Designing an antibody against a bacterial ferritin-like protein

A lone tryptophan sits among charged and aliphatic side chains on the helical binding site of our target, a bacterial ferritin-like domain-containing protein. The binder is an antibody Fv. All structures here are computed, and each effect on binding is a model's judgment of the interface, not a measurement.

Target sequence: DMKESLETASVKEAEGNETAEQMVQSVYDDFTVIAEELKNGMDLADEVGDETTGDMLLAIHQNIEKHNWMLKAYLG

Starting antibody: VH: EVQLVQSGGGLVKPGGSLRLSCAASGITSRYYGMSWVRQAPGKGLEWVSVIWGIGTTYYADSVKGRFTISRDNSKNTLYLQMNSLRAEDTAVYYCARLLGPGPFPSAFLYWGQGTLVTVSS VL: DIQMTQSPSSLSASVGDRVTITCRASQSIIFALNWYQQKPGKAPKLLIYAADDLESGVPSRFSGSGSETEFTLTISSLHPDDFATYYCQQFYSPSSATFGQGTKVEIK

Numbering runs sequentially along each chain, not by an antibody scheme. Antibody residues are labelled heavy-chain or light-chain, and unlabelled residues are the target's. Each mutant is built from and compared with the parent sequence, the best design so far.

1. Heavy-chain Tyr31 in CDR-H1 lies against Met42, Gly54, Asp55 and Leu58, while light-chain Ala32 in CDR-L1 touches Trp69. Does heavy-chain Y31M with light-chain A32V weaken binding? Result: Yes, it is predicted to. Neither new residue can be placed reliably, so contacts cannot explain why.

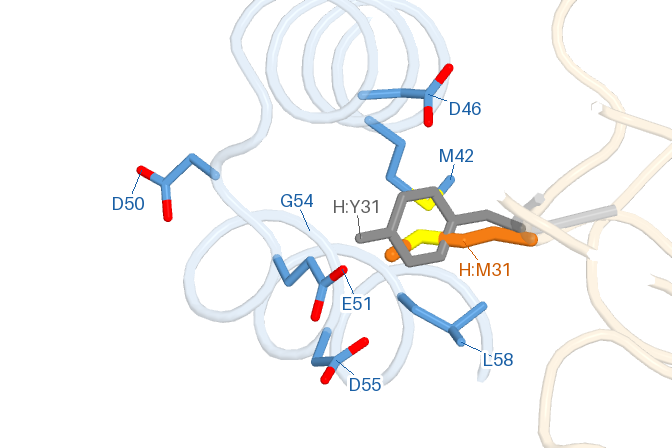
Heavy-chain Y31M near Met42, Gly54 and Leu58, with the old side chain gray, the new one orange and target residues blue. In every panel, a dashed line is a polar contact in that particular model; the text goes by what most predictions agree on, which may be fewer bonds.

2. Heavy-chain Pro101 in CDR-H3 meets Lys39, Met42, Leu58 and His61, and light-chain Ile30 grazes Ala73. What does heavy-chain P101L with light-chain I30M do to the interaction? Result: It tightens the modelled interaction, and this becomes the parent sequence. The leucine keeps proline's partners and adds backbone hydrogen bonds to Gln62 and Glu65, while the methionine brushes Trp69. Removing proline frees a backbone NH and may let the loop settle better.

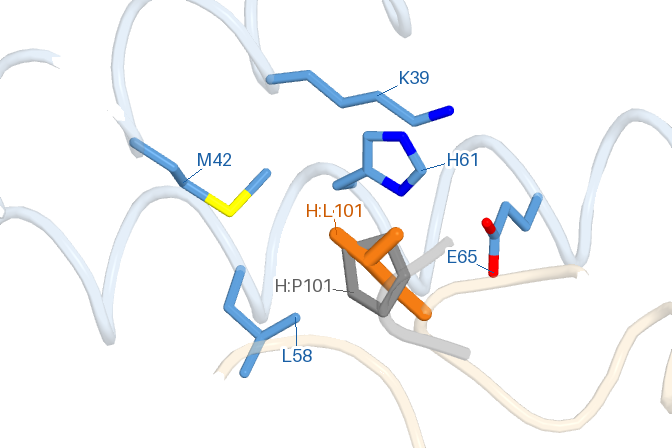
Heavy-chain P101L among Lys39, Met42, Leu58, His61 and Glu65.

3. Heavy-chain Arg30 forms salt bridges with Asp46 and Asp55, and heavy-chain Tyr32 hydrogen-bonds to Lys39. Is binding lost with heavy-chain R30Q/Y32F? Result: Yes, predicted binding declines. Glutamine offers only a hydrogen bond to Asp46, and phenylalanine finds no lasting partner. Losing the charge beside this acidic patch, the hydroxyl, or both may be responsible.

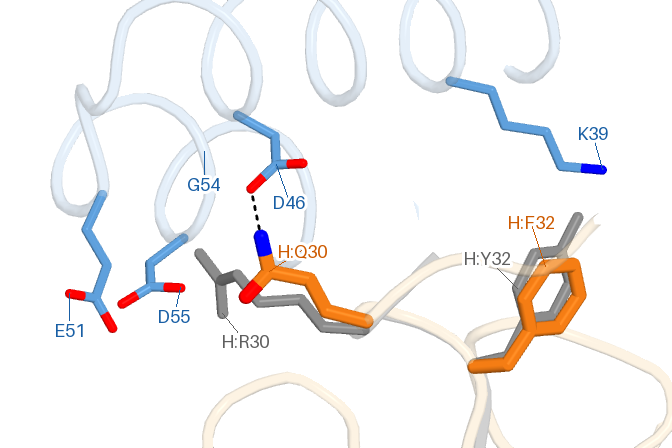
Heavy-chain R30Q/Y32F near Lys39, Asp46 and Asp55.

4. Heavy-chain Ile54 in CDR-H2 touches Leu58, and light-chain Phe31 rests on Trp69, Lys72 and Ala73. Should we expect heavy-chain I54L with light-chain F31Y to leave binding intact, or change it? Result: Change it, much for the better in the model, giving a new parent sequence. Leucine, branching farther from the backbone, also reaches Asp55 and Ala59. Tyrosine keeps the ring contacts and hydrogen-bonds to the Trp69 backbone. Either could drive the gain.

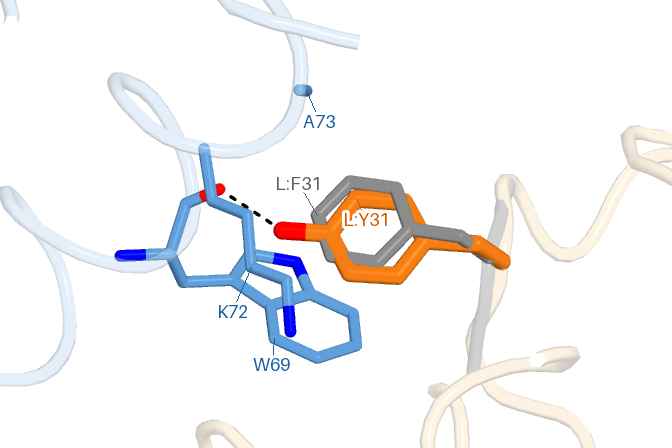
Light-chain F31Y beside Trp69, Lys72 and Ala73.

5. Heavy-chain Tyr31 now hydrogen-bonds to Asp46 and the Met42 backbone, heavy-chain Phe104 leans on Lys66 and Trp69, and light-chain Tyr31 spans Trp69, Lys72 and Ala73. Does heavy-chain Y31N/F104R with light-chain Y31M weaken binding? Result: Yes, predicted binding falls sharply. Asparagine touches only Leu58, and arginine and methionine only Trp69. The broad aromatic surfaces are probably missed.

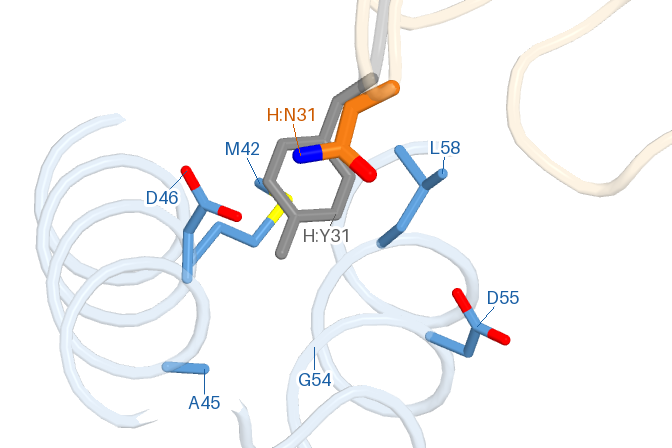
Heavy-chain Y31N near Met42, Asp46 and Leu58.

6. Heavy-chain Leu101 sits against Lys39, Met42, Leu58 and His61, heavy-chain Gly102 skims Gln62, and light-chain Tyr31 bonds to the Trp69 backbone. What does heavy-chain L101F/G102T with light-chain Y31F do to the interaction? Result: Nothing notable; the computed interaction holds, and the parent sequence stays. Heavy-chain Phe101 keeps leucine's partners and threonine meets Gln62, while light-chain Phe31 loses the hydrogen bond and Lys72. Gains and losses may cancel.

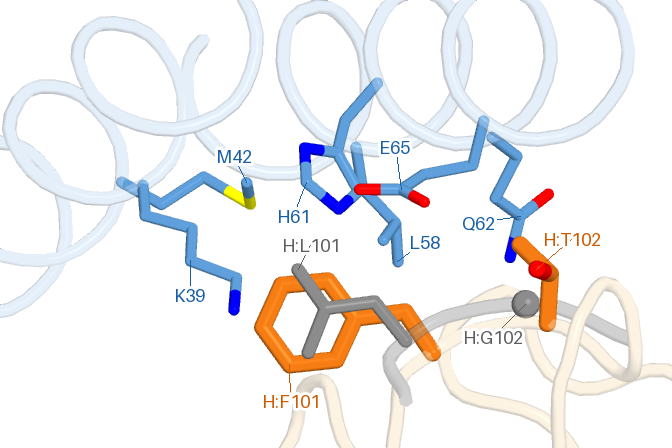
Heavy-chain L101F/G102T near Met42, Leu58, His61 and Gln62.

7. Heavy-chain Leu54 covers Asp55, Leu58 and Ala59, and heavy-chain Leu101 contacts Lys39, Met42, Leu58 and His61. Is binding lost with heavy-chain L54Y/L101H? Result: Yes, a steep decline is predicted. Tyrosine hydrogen-bonds to the Asp55 backbone and histidine to His61, but the histidine misses Lys39 and heavy-chain Tyr31 loses its hydrogen bonds. Polar rings around hydrophobic Leu58 may disturb the neighboring loop.

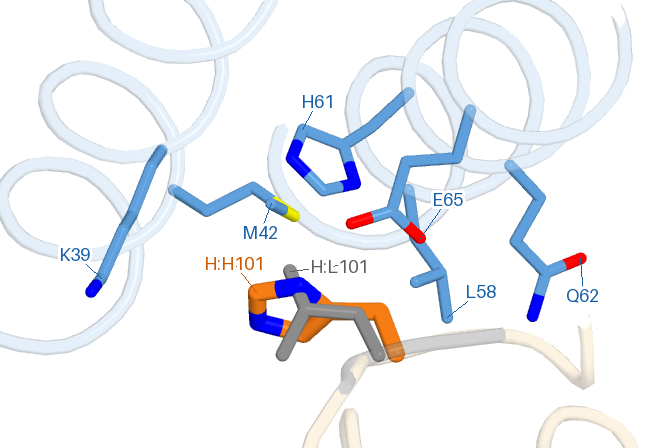
Heavy-chain L101H among Lys39, Met42, Leu58 and His61.

8. Heavy-chain Phe104, heavy-chain Pro105 and light-chain Met30 all touch Trp69. Should we expect heavy-chain F104V/P105Y with light-chain M30W to leave binding intact, or change it? Result: Change it, for the worse by prediction. All still touch Trp69, with valine adding Glu65 and tryptophan adding Met70 and Ala73. Elsewhere, heavy-chain Arg30 loses a hydrogen bond to the Glu51 backbone, but the contacts give no clear explanation.

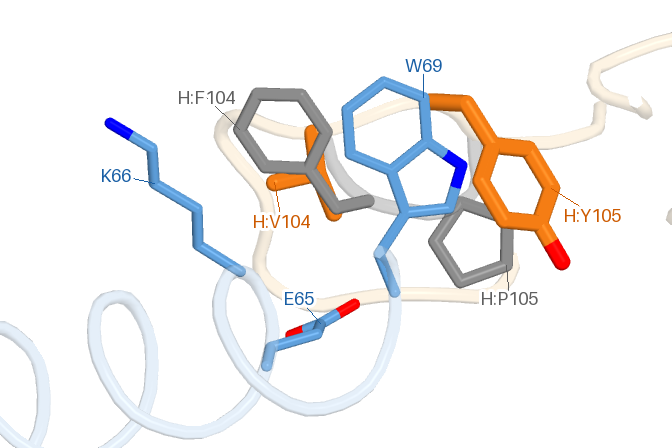
Heavy-chain F104V/P105Y beside Glu65, Lys66 and Trp69.

9. Heavy-chain Leu54 lies over Asp55, Leu58 and Ala59, and heavy-chain Phe104 over Lys66 and Trp69. Does heavy-chain L54F/F104R weaken binding? Result: Yes, greatly, in the model. The new phenylalanine also reaches Gln62, but arginine gives up Lys66 and CDR-H1 loses hydrogen bonds. The ring may be too bulky, and arginine may be unwelcome beside a lysine.

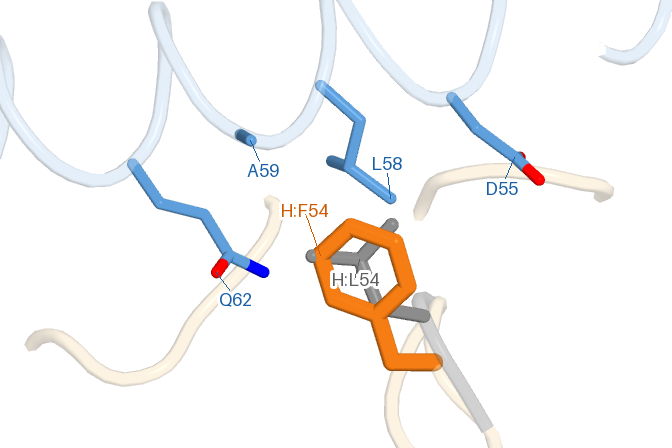
Heavy-chain L54F near Asp55, Leu58, Ala59 and Gln62.

10. Heavy-chain Pro105 rests on Trp69, and heavy-chain Leu54 on Asp55, Leu58 and Ala59. What does heavy-chain L54R/P105R do to the interaction? Result: It loosens the predicted interaction considerably. Heavy-chain Arg54 retains only Leu58, and heavy-chain Arg105 trades Trp69 for a salt bridge with Glu65. That charge pair apparently cannot repay the lost packing.

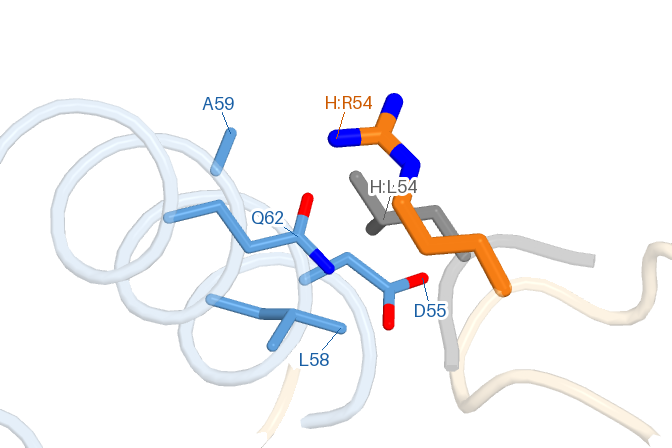
Heavy-chain L54R near Asp55, Leu58 and Ala59.

11. Heavy-chain Tyr32 grazes Lys39, heavy-chain Phe104 contacts Lys66 and Trp69, and light-chain Asp53 in CDR-L2 pairs with Lys72. Is binding lost with heavy-chain Y32E/F104Q plus light-chain D53N? Result: Yes, computed binding declines. Glutamate finds no stable partner, glutamine keeps only Trp69, and asparagine hardly reaches Lys72. The missing ring and salt bridge are both plausible causes.

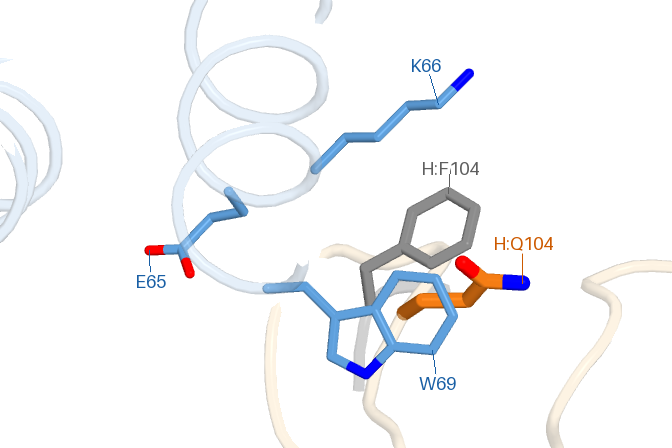
Heavy-chain F104Q beside Glu65, Lys66 and Trp69.

12. Heavy-chain Tyr31 hydrogen-bonds to Met42 and Asp46, heavy-chain Gly102 skims Gln62, and heavy-chain Pro105 touches Trp69. Should we expect heavy-chain Y31F/G102R/P105G to leave binding intact, or change it? Result: Change it, for the better by prediction, and this becomes the parent sequence. Phenylalanine preserves the ring's packing without those bonds, while glycine only brushes Trp69. Arginine lies against Trp69 and forms a salt bridge with Glu65, a plausible benefit, though it is not tested alone.

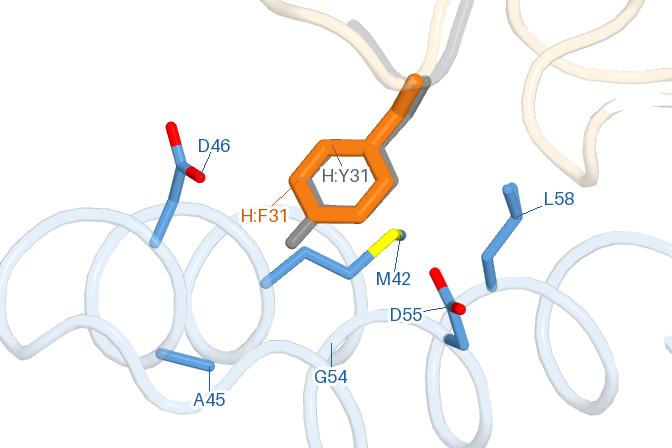
Heavy-chain Y31F among Met42, Asp46, Gly54 and Leu58.

13. Heavy-chain Phe31 covers Met42, Asp46, Gly54 and Leu58, heavy-chain Tyr32 grazes Lys39, and heavy-chain Phe104 meets Glu65, Lys66 and Trp69. Does heavy-chain F31V/Y32W/F104V weaken binding? Result: Yes, a large loss is predicted. Tryptophan settles against Lys39, but heavy-chain Val31 misses Asp46 and Gly54, and heavy-chain Val104 misses Glu65. Salt bridges to Asp46 and Glu65 also disappear. Valine seems too short to stand in for these rings.

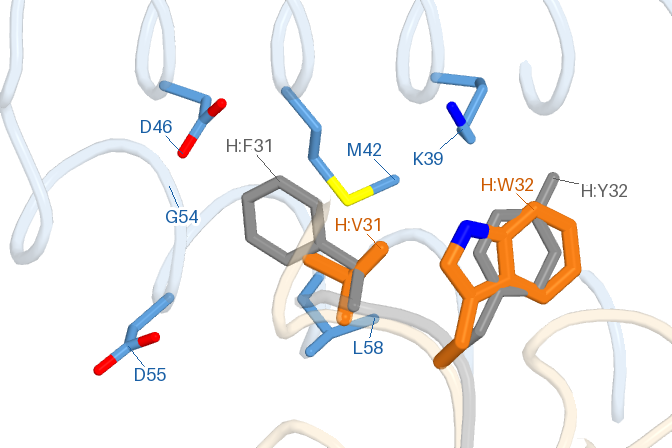
Heavy-chain F31V/Y32W near Lys39, Met42, Asp46 and Leu58.

14. Heavy-chain Phe31 contacts Met42, Asp46, Gly54 and Leu58, and light-chain Tyr31 contacts Trp69, Lys72 and Ala73. What does heavy-chain F31M with light-chain Y31L do to the interaction? Result: It greatly loosens the modelled interaction. Methionine keeps just Met42 and Leu58, while leucine loses Lys72 and the hydrogen bond to Trp69. Hydrophobicity without a flat ring appears insufficient at one or both positions.

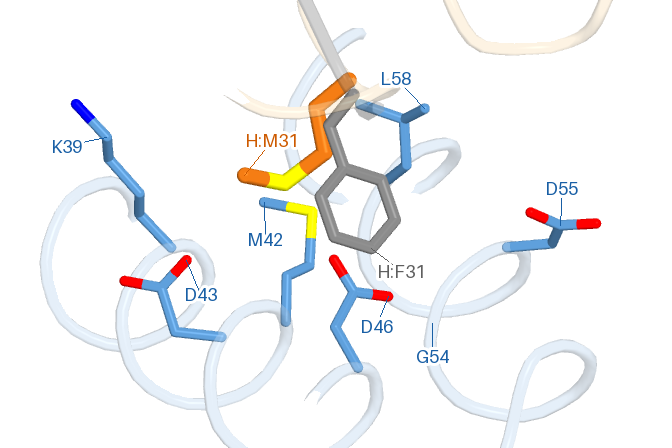
Heavy-chain F31M near Met42, Asp46, Gly54 and Leu58.

15. Heavy-chain Phe31 lies against Met42 and its neighbors, heavy-chain Arg102 pairs with Glu65, and heavy-chain Phe104 spans Glu65, Lys66 and Trp69. Is binding lost with heavy-chain F31Y/R102K/F104K? Result: Yes, predicted binding drops steeply. Heavy-chain Lys102 touches Glu65 without a salt bridge and misses Trp69, while heavy-chain Lys104 keeps only Trp69. Tyrosine retains the packing and features in earlier parent sequences, so the lysines are likelier culprits.

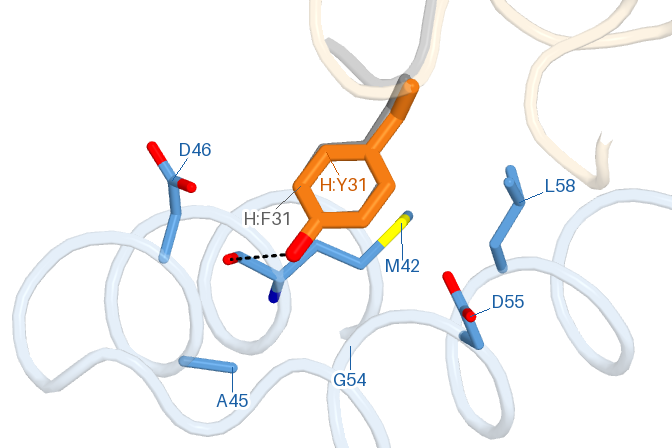
Heavy-chain F31Y among Met42, Asp46, Gly54 and Leu58.

16. Heavy-chain Leu54 meets Asp55, Leu58 and Ala59, and light-chain Tyr31 meets Trp69, Lys72 and Ala73. Should we expect heavy-chain L54M with light-chain Y31L to leave binding intact, or change it? Result: Change it, much for the worse in the model. Methionine loses Ala59, leucine loses Ala73 and the hydrogen bond, and the CDR-H3 salt bridge to Glu65 breaks. A poorer local fit may spread to other loops.

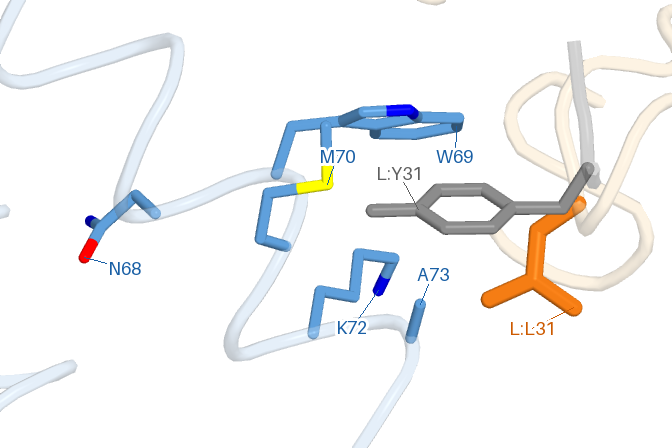
Light-chain Y31L beside Trp69, Lys72 and Ala73.

17. Heavy-chain Phe31 reaches Met42, Asp46, Gly54 and Leu58, and light-chain Tyr31 covers Trp69, Lys72 and Ala73. Does heavy-chain F31L with light-chain Y31N weaken binding? Result: Yes, computed binding is far weaker. Leucine holds only Met42 and Leu58, asparagine only Trp69, and light-chain Asp53 loses its salt bridge to Lys72. Again, smaller side chains seem unable to cover what the rings do.

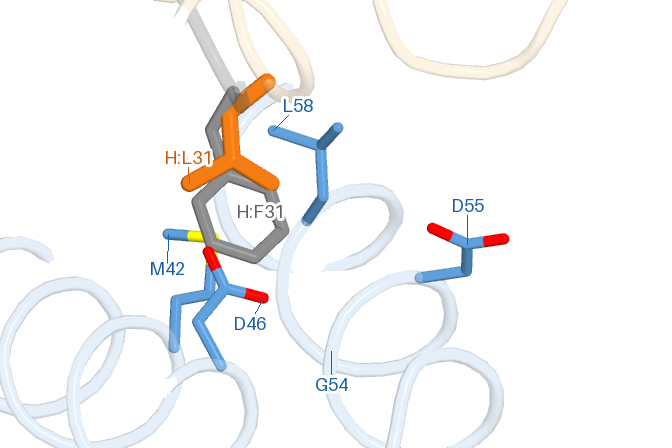
Heavy-chain F31L near Met42, Asp46, Gly54 and Leu58.

The best design is mutant 12, predicted to bind far better than the starting antibody. It carries heavy-chain Y31F/I54L/P101L/G102R/P105G and light-chain I30M/F31Y.

Final antibody: VH: EVQLVQSGGGLVKPGGSLRLSCAASGITSRFYGMSWVRQAPGKGLEWVSVIWGLGTTYYADSVKGRFTISRDNSKNTLYLQMNSLRAEDTAVYYCARLLGLRPFGSAFLYWGQGTLVTVSS VL: DIQMTQSPSSLSASVGDRVTITCRASQSIMYALNWYQQKPGKAPKLLIYAADDLESGVPSRFSGSGSETEFTLTISSLHPDDFATYYCQQFYSPSSATFGQGTKVEIK

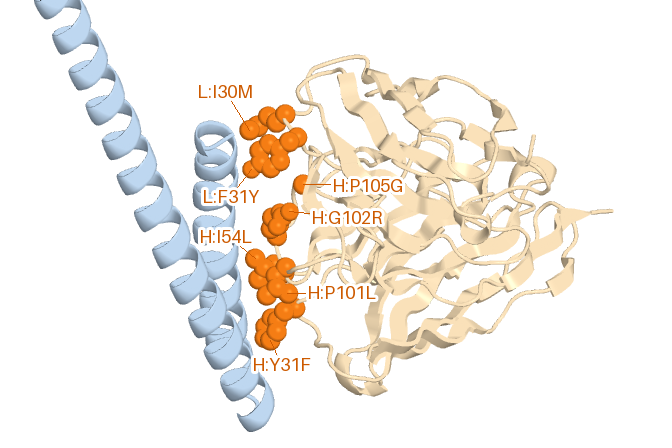
The whole final complex, with the target pale blue, the antibody pale orange and side chains that differ from the start as orange spheres.

What does this target want from a binder? Replacements always come in groups here, so each preference is an inference. Around Met42 and Leu58, the predictions favor phenylalanine or tyrosine at heavy-chain 31 and leucine at heavy-chain 54. Heavy-chain 101 suits a hydrophobic residue whose backbone can hydrogen-bond to Gln62, such as leucine or perhaps phenylalanine. Around Trp69, they favor phenylalanine at heavy-chain 104 and an aromatic ring at light-chain 31, where tyrosine adds a hydrogen bond. Complementary charges flank this packing: heavy-chain Arg30 with Asp46 and Asp55, heavy-chain Arg102 with Glu65, and light-chain Asp53 with Lys72.

The predictions argue against exchanging those rings for aliphatic, amide or charged side chains, placing a ring, arginine or methionine at heavy-chain 54, and neutralizing the salt bridges. They also suggest that a new polar contact seldom pays when it costs established packing.